Mutational analysis of an antibody Fv against an Escherichia coli RHS protein

The target is an RHS repeat domain-containing protein from Escherichia coli, possibly a single domain of it: KKEHTDGSVTQSQFDAVGRLKTQTDAAGRTTEYSPDVVTGLITRITTPDGRASAFYYNPHSDFPCATEDATGSRKTMTWSRYGQLLSFTNCSGYVTRYDRQLTSATG

The starting Fv, its heavy (H:) and light (L:) chains numbered sequentially and target residues left unprefixed, is: VH: EVQLVESGGGVVQPGGSLRLSCVASGFILGSSSMNWVRQAPGKGLEWVAFVRRGTNEKYYAESVRGRFTISRDDSKNTVFLQMDSLRPEDTAIYYCAKEVFLFLGFGLRSFFFHWGQGTLVTVSS VL: QSALTQPASVSGSPGQSITISCTGTTSDIGLFDQVSWYQQHPGKAPKAIIFDVSQRLSGISNRFSGSKFGNTASLTISGLQAEDEADYYCAAYSDSDLWLFGGGTKVTVL

Predicted starting complex, target first:
């Protein structure tokens, strides 16, 4: 059965400048987000149980170059200009590469 | 309070040019990806152009590619749309919109959070 | 152009529920959960109400809900009120244009 993105989420709270702060599911459980104060890009997600994941960005990129879960496990990734995942490196260094067709929308 | 204020619209003949401006307040424009979206009278919305924060990477709808140029001046907190070789089908209200980009752990998500009130461009002989 | 397809109009009586469909291709909607919905009252700029298929922005009534099945996203307005009378647009990413909008649906409250 296909789920919607975060299928249980019923409410998202943004501040006045469009930075995402929280999401609350139907059971009232809240996920907290730590946006970069300048860019609004999410740098940390804290689940209702208190576990946190960190997200890292190269300068001037809207796409994360690395993530780190609550155990410290680090993963890295690269992206196309359209936000399509091109490569993923797991915490053991194993690399998965995704075959992508460049589109005519490139300028 | 975030505000986006468009200006520069007007009446122009086919083949003419106009430059639209969108002045931002309440946030640092260079830290956000910005878009132009247009709406022909009585019609729906059509995405027109995008400029990425920081790098100035730019994308255009096929209907305007080669004729329109998006740009920004971070010192004036302003994004521009230079419109050349205008056609009657370019007649529309042009909105400036701030895009929110979110990586929610499952993938990239985005949408148009803040919109200006628009500026009308009429292309007619 | 490959646009997202919405009905031109939908109407309902106060207190009823209505649903607005938004249909695209597999690459526009089916494979990705990047659908957002915008409300536009006459003479006003569009306002985002839902993103990521089903997530409401703060301040948006829980009478508004979103869903997706296959290549069709849906916006449902329950407990229809006079203030809901507006144009509604869906939006999604496109292979060629970065963003596609639906043609819009005029909601009339009878």
């Amino acid at each position: 059965k296909k789920e919607h993105t975060d299928g249980s989420v019923t409410q998202s709270q943004f501040d006045a400048v469009g930075r995402l702060k929280t999401q609350t599911d139907a059971a009232g459980r809240t996920t907290e987000y730590s946006p970069d104060v300048v860019t609004g890009l999410i740098t940390r997600i804290t689940t209702p149980d208190g576990r946190a994941s960190a997200f890292y960005y190269n300068p001037h990129s809207d796409f994360p170059c690395a993530t780190e879960d609550a155990t410290g496990s680090r993963k890295t990734m690269t992206w196309s200009r359209y936000g399509q995942l091109l490569s993923f490196t797991n915490c053991s260094g194993y690399v998965t590469r995704y075959d992508r067709q460049l589109t005519s929308a490139t300028g | 309070e975030v505000q986006l204020v468009e200006s520069g619209g007007g009446v122009v003949q086919p083949g003419g040019s106009l430059r639209l401006s969108c002045v931002a307040s309440g946030f640092i424009l260079g830290s956000s990806s910005m878009n132009w979206v247009r709406q022909a009278p009585g019609k729906g919305l059509e995405w027109v152009a995008f400029v990425r924060r920081g790098t100035n990477e730019k994308y255009y709808a096929e209907s305007v590619r080669g004729r329109f140029t998006i740009s920004r001046d971070d010192s004036k907190n302003t994004v521009f749309l230079q419109m050349d070789s205008l056609r009657p089908e370019d007649t529309a209200i042009y909105y400036c919109a701030k895009e929110v980009f979110l990586f929610l752990g499952f993938g990239l998500r985005s949408f148009f959070f803040h919109w200006g009130q628009g500026t009308l461009v009429t292309v007619s002989s | 152009q490959s646009a997202l397809t919405q009905p031109a109009s939908v109407s309902g009586s106060p207190g009823q529920s209505i649903t607005i469909s938004c249909t695209g291709t597999t690459s526009d909607i089916g494979l990705f959960d990047q659908v957002s919905w915008y409300q536009q009252h006459p003479g006003k700029a569009p306002k985002a109400i839902i993103f990521d298929v089903s997530q409401r922005l703060s301040g948006i009534s829980n009478r508004f809900s979103g869903s997706k099945f296959g290549n069709t996203a849906s916006l449902t307005i329950s407990g229809l009120q006079a203030e809901d009378e507006a144009d509604y647009y869906c939006a999604a990413y496109s292979d060629s244009d970065l963003w596609l909008f639906g043609g819009g649906t005029k909601v009339t409250v009878l």

All structures and effects described here come from computation, and none from experiment.

The first mutant, H:R52Q+H:G105S, alters CDR-H2 and CDR-H3 of the starting design, which serves as the reference but docks too uncertainly for contacts to be assigned. The pair is predicted to be deleterious and is discarded. The mutant is no better placed, so the cost of losing a charge cannot be separated from that of losing glycine's flexibility.

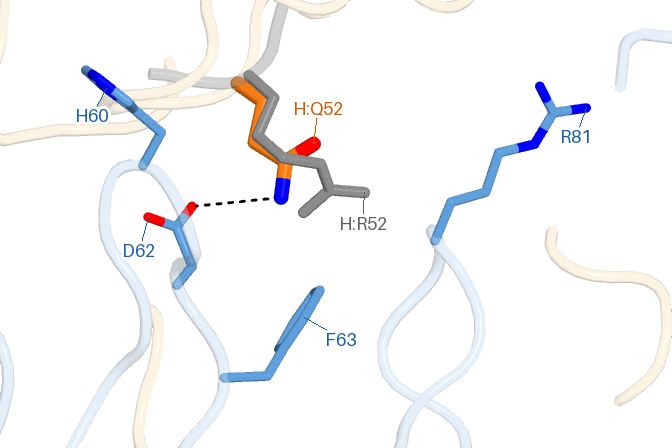
H:R52Q with target H60, D62, F63 and R81; old side chains are gray, new ones orange and target residues blue. Here and below, any dashes link polar atoms that lie close in one sampled model; the description keeps to bonds found in a majority of the models.

L:L57A shortens a CDR-L2 leucine, also without assignable contacts. The modelled interaction gets weaker, and the leucine stays. Placement remains uncertain, leaving no structural explanation.

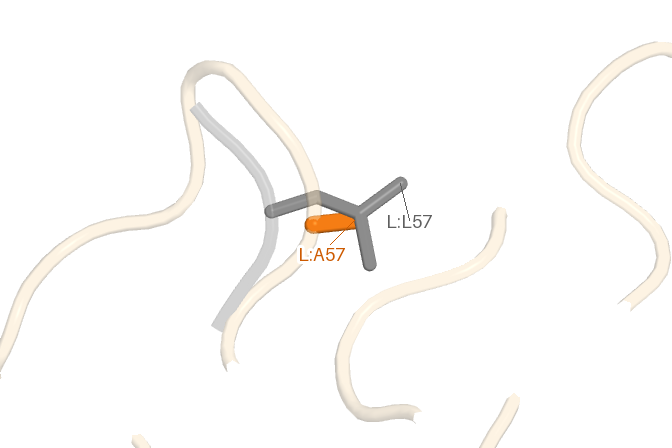
L:L57A, with the old binder laid onto the new pose and no target residue near enough to draw.

H:L108V trims a CDR-H3 leucine whose partners are likewise undefined. A large predicted gain follows, making this the reference. The complex now adopts a well-defined pose, with H:V108 against F63 and W79. Since this is the only mutation, the shorter, β-branched side chain probably fits these aromatics better or favors a suitable loop shape.

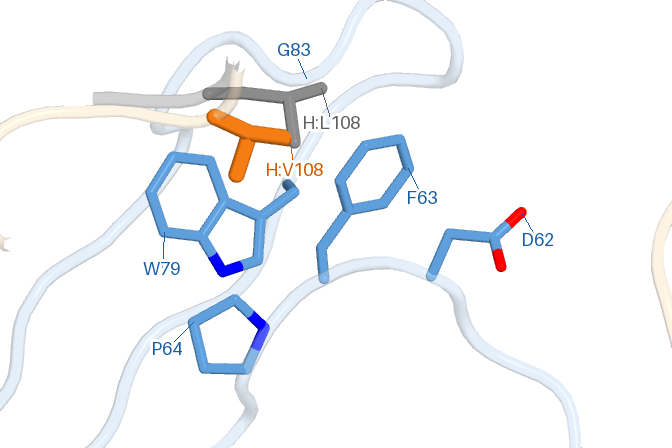
H:L108V with target D62, F63, P64, W79 and G83.

H:E99Q+L:L98F changes a CDR-H3 glutamate with no lasting target contact and a CDR-L3 leucine that grazes R81. The combination is predicted to be advantageous and is carried forward. H:Q99 still has no steady partner, whereas L:F98 packs against Y82; L:D95 also reaches Y82, and H:R53 meets L41. Aromatic packing is a plausible cause, although removing the charge may contribute.

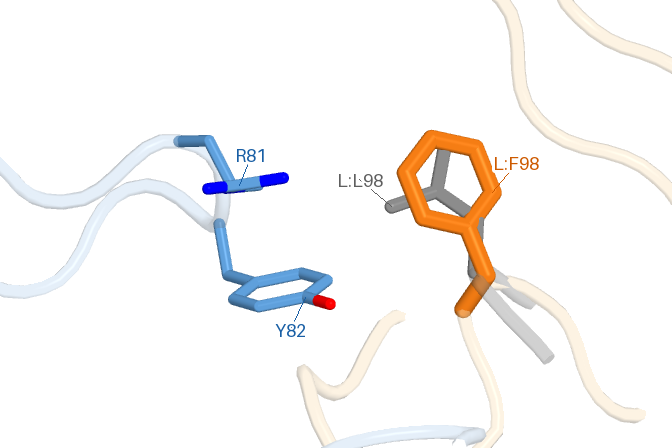
L:L98F with target R81 and Y82.

In H:Q99D+H:F101N+L:S96D, only CDR-H3 residue H:F101 starts with steady contacts, lying against D62 and F63. The mutant is predicted to weaken binding greatly and is rejected. No reliable pose survives. A small amide is probably a poor substitute for a ring beside F63, but the two added negative charges could also be responsible.

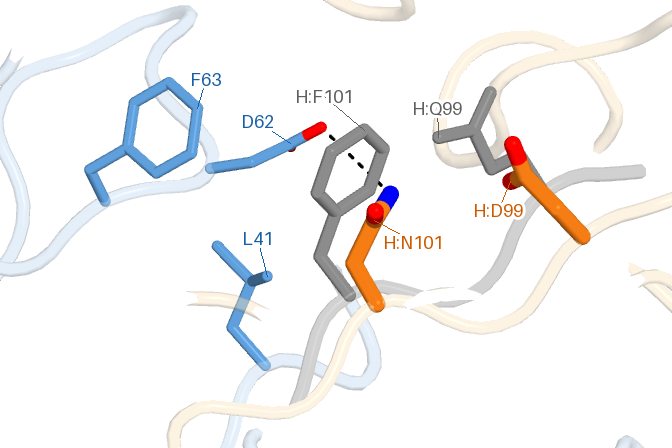
H:F101N+H:Q99D with target L41, D62 and F63.

H:R52N+L:F32Y replaces an arginine that packs on D62 and F63, forms a salt bridge with D62 and hydrogen-bonds to the R81 backbone, together with a CDR-L1 phenylalanine that brushes Q84. The predicted loss is large, and the reference stands. H:N52 only skims H60 and D62, and L:Y32 skims Q84 and R100. Contacts shift elsewhere too, with H:R53 exchanging L41 for T39 and L:D95 leaving Y82. Asparagine has neither arginine's reach nor its charge, which likely accounts for much of the loss.

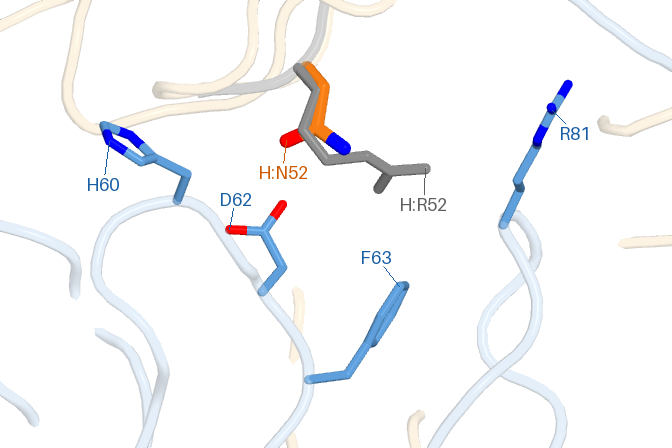
H:R52N with target H60, D62, F63 and R81.

H:F111Y+L:Y93S alters a CDR-H3 ring resting on F14 and a CDR-L3 ring at the edge of Y82. This is predicted to be severely damaging, so neither is kept. The Fv no longer docks consistently. The added hydroxyl may be unwelcome beside F14, or serine may leave a gap near Y82.

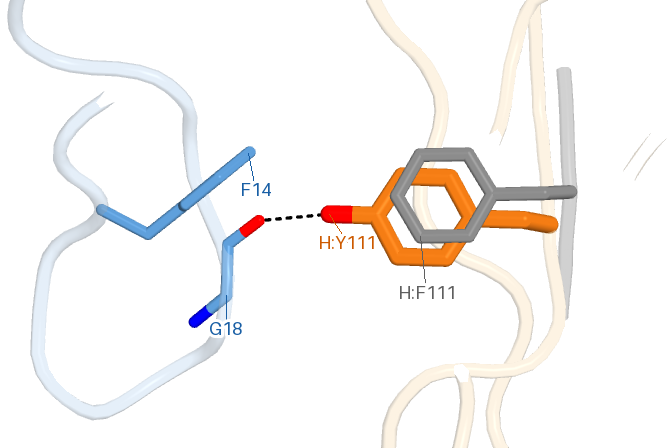
H:F111Y with target F14 and G18.

H:R52L+H:Y59M removes the arginine paired with D62 and a CDR-H2 tyrosine lying against R81. The modelled interaction gets much weaker, and both are dropped. The pose becomes uncertain. Leucine can form neither the salt bridge nor the side-chain hydrogen bond. Glutamine, asparagine and leucine at H:52 all occur in poorer mutants, suggesting a need for arginine, though none is tested alone.

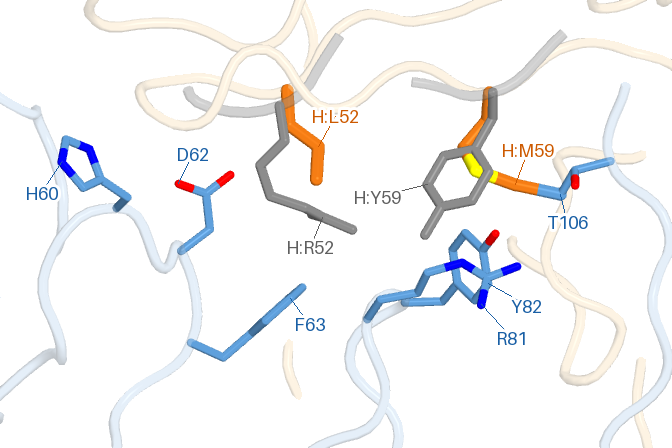
H:R52L+H:Y59M with target H60, D62, F63, R81, Y82 and T106.

H:G107S+L:Q55M+L:S96D changes two residues without steady contacts and L:Q55, which lightly touches T10, S12 and Q23 from CDR-L2. The set is predicted to be deleterious and is not retained. L:M55 packs on T10 and Q23, L:D96 grazes Y82, and H:S107 has no steady partner. H:F103 and H:F106 gain T67 and F88, respectively, while H:R53 again trades L41 for T39. These contacts do not explain the result, but they show that added packing need not help.

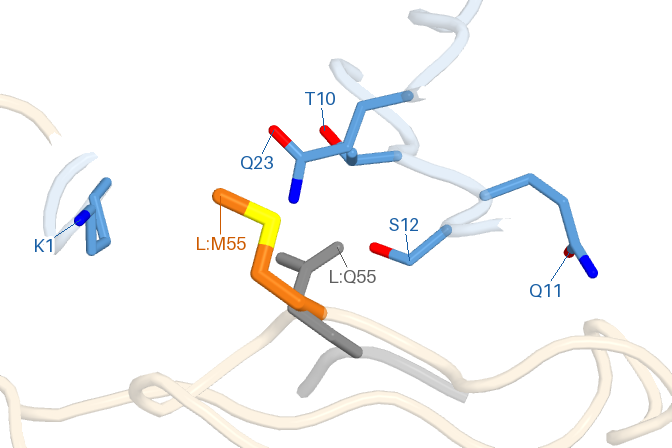
L:Q55M with target K1, T10, Q11, S12 and Q23.

Before H:T55S+L:L57F+L:S94D, the CDR-H2 threonine lies against H60, the leucine against F14, and the CDR-L3 serine has no stable contact. These mutations are predicted to strengthen binding and define a new reference. H:S55 stays near H60, L:F57 keeps F14 and L:D94 just reaches Y82, while H:F113 loses its packing on F14. A larger aromatic surface against F14 would fit the earlier loss with alanine, but credit cannot be assigned.

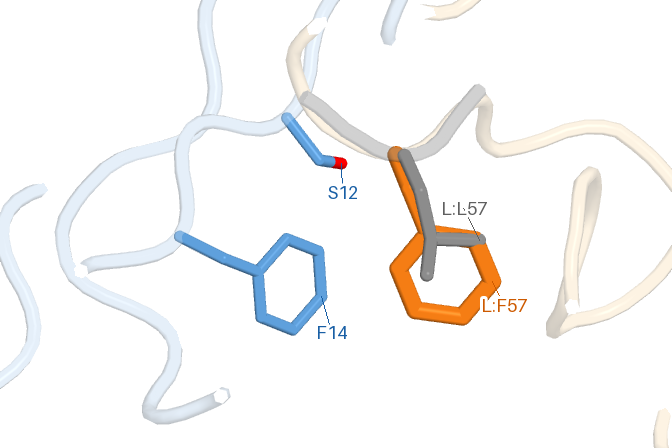
L:L57F with target S12 and F14.

H:F103N+L:D95L exchanges a CDR-H3 ring packed on F55, P64 and W79, and an aspartate whose backbone hydrogen-bonds to Y82. The result is a predicted gain, and the mutant becomes the reference. H:N103 gives up W79 but retains F55 and P64 and hydrogen-bonds to Y57. L:L95 preserves the backbone bond and adds packing on L102. In addition, L:F32 packs on Y82, the L:D94 backbone bonds to it, and H:R53 reaches P59. Either the new polar bond or the hydrophobic pairing could underlie the gain.

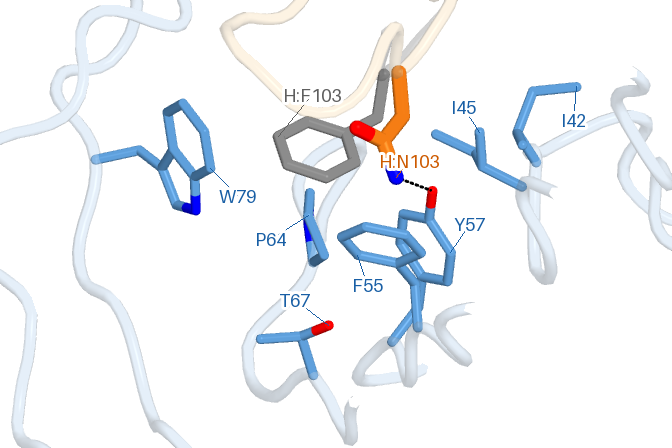
H:F103N with target I42, I45, F55, Y57, P64, T67 and W79.

H:N103F+L:L95D+L:F98R reverses those two mutations, which supplied the Y57 and L102 contacts, and replaces a ring packed on Y82. It is predicted to be strongly deleterious and is set aside. H:F103 packs on I45, F55, P64 and W79 without the Y57 bond, L:D95 shifts to T103, and L:R98 finds no steady partner. L:F32 and L:D94 lose Y82 and H:R52 loses F63, although L:Q55 gains a hydrogen bond to S12. The loss exceeds the preceding gain, implicating L:R98, which probably disrupts the cluster around Y82.

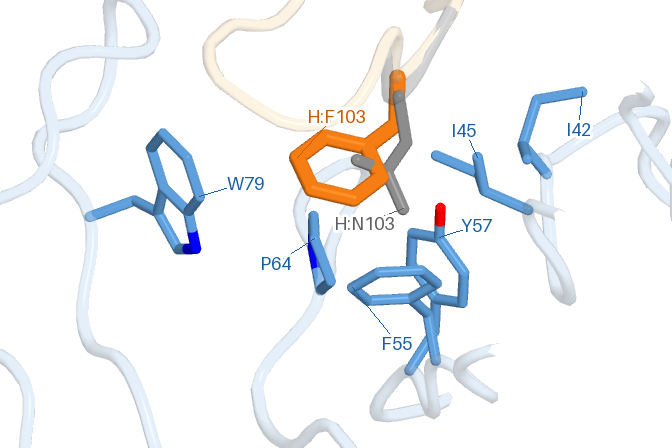
H:N103F with target I42, I45, F55, Y57, P64 and W79.

L:R56Q+L:F57K alters a CDR-L2 arginine that brushes S12 and F14 and the phenylalanine resting on F14. Predicted binding falls sharply, leaving the reference in place. The mutant lacks a dependable pose. Lysine puts a charge where leucine and phenylalanine offer nonpolar surface, a likely penalty, though losing the arginine may also matter.

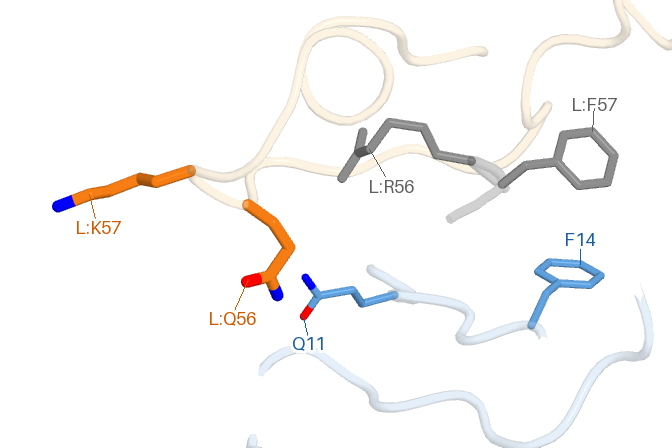
L:R56Q+L:F57K laid onto the earlier design's pose, with target Q11 and F14.

H:S55I+H:L102Y enlarges a serine that now only grazes H60 and a CDR-H3 leucine packed on F14 and L20. A large predicted loss rules the pair out. Docking becomes uncertain. Tyrosine may be too bulky or polar for the leucine's site, and isoleucine may suit H60 less well than serine or threonine.

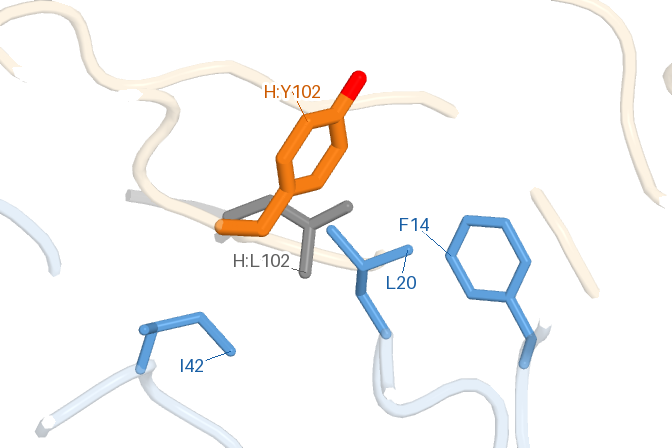
H:L102Y with target F14, L20 and I42.

H:R53P+H:N103F replaces the asparagine bonded to Y57 and a CDR-H2 arginine that packs on L41, P59, S61 and D62, hydrogen-bonds to the backbone of N58, P59 and S61, and forms a salt bridge with D62. The modelled interaction is far weaker, and the mutant is discarded. No clear pose remains. Because H:F103 is present in earlier well-placed designs, proline is the likelier cause, removing this polar network and constraining the loop.

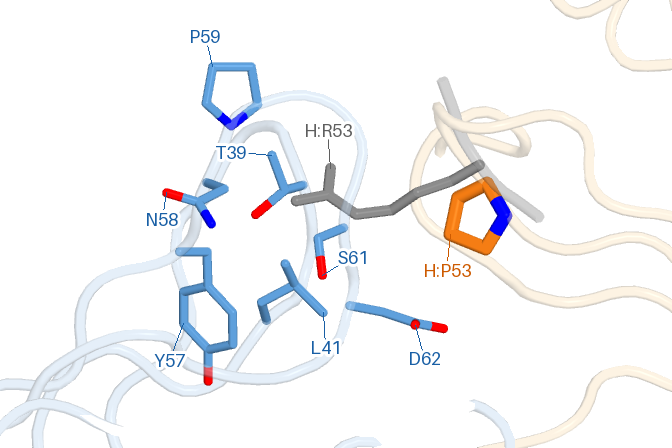
H:R53P with target T39, L41, Y57, N58, P59, S61 and D62.

The best design is therefore the H:F103N+L:D95L mutant, which also carries H:L108V, H:E99Q+L:L98F and H:T55S+L:L57F+L:S94D. It has a confidently modelled interface and a large predicted gain over the start: VH: EVQLVESGGGVVQPGGSLRLSCVASGFILGSSSMNWVRQAPGKGLEWVAFVRRGSNEKYYAESVRGRFTISRDDSKNTVFLQMDSLRPEDTAIYYCAKQVFLNLGFGVRSFFFHWGQGTLVTVSS VL: QSALTQPASVSGSPGQSITISCTGTTSDIGLFDQVSWYQQHPGKAPKAIIFDVSQRFSGISNRFSGSKFGNTASLTISGLQAEDEADYYCAAYDLSDFWLFGGGTKVTVL

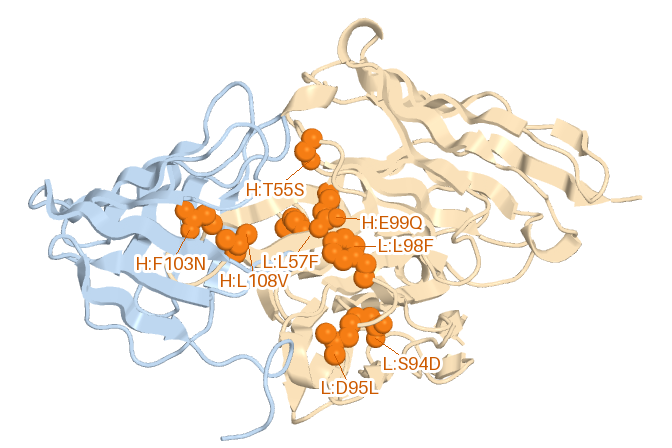
The final complex, with the target pale blue, the binder pale orange and side chains differing from the start as orange spheres.

The predictions favor arginines at H:52 and H:53, which share D62 and hydrogen-bond to the target backbone. Beside them, F63 takes the ring of H:F101 and, with W79, the compact H:V108, the only benefit isolated by a single mutation. At H:103, an amide that reaches Y57 appears suitable. F14 favors nonpolar partners such as H:L102 and L:F57, while Y82 is best served by the aromatics L:F32, L:Y93 and L:F98 and by backbone bonds from L:D94 and L:L95, whose leucine also covers L102. Although the evidence comes mostly from combined mutations, the predictions argue against replacing either arginine, placing positive charges at L:57 or L:98, shrinking H:F101 or L:Y93, and introducing tyrosine at H:102 or H:111.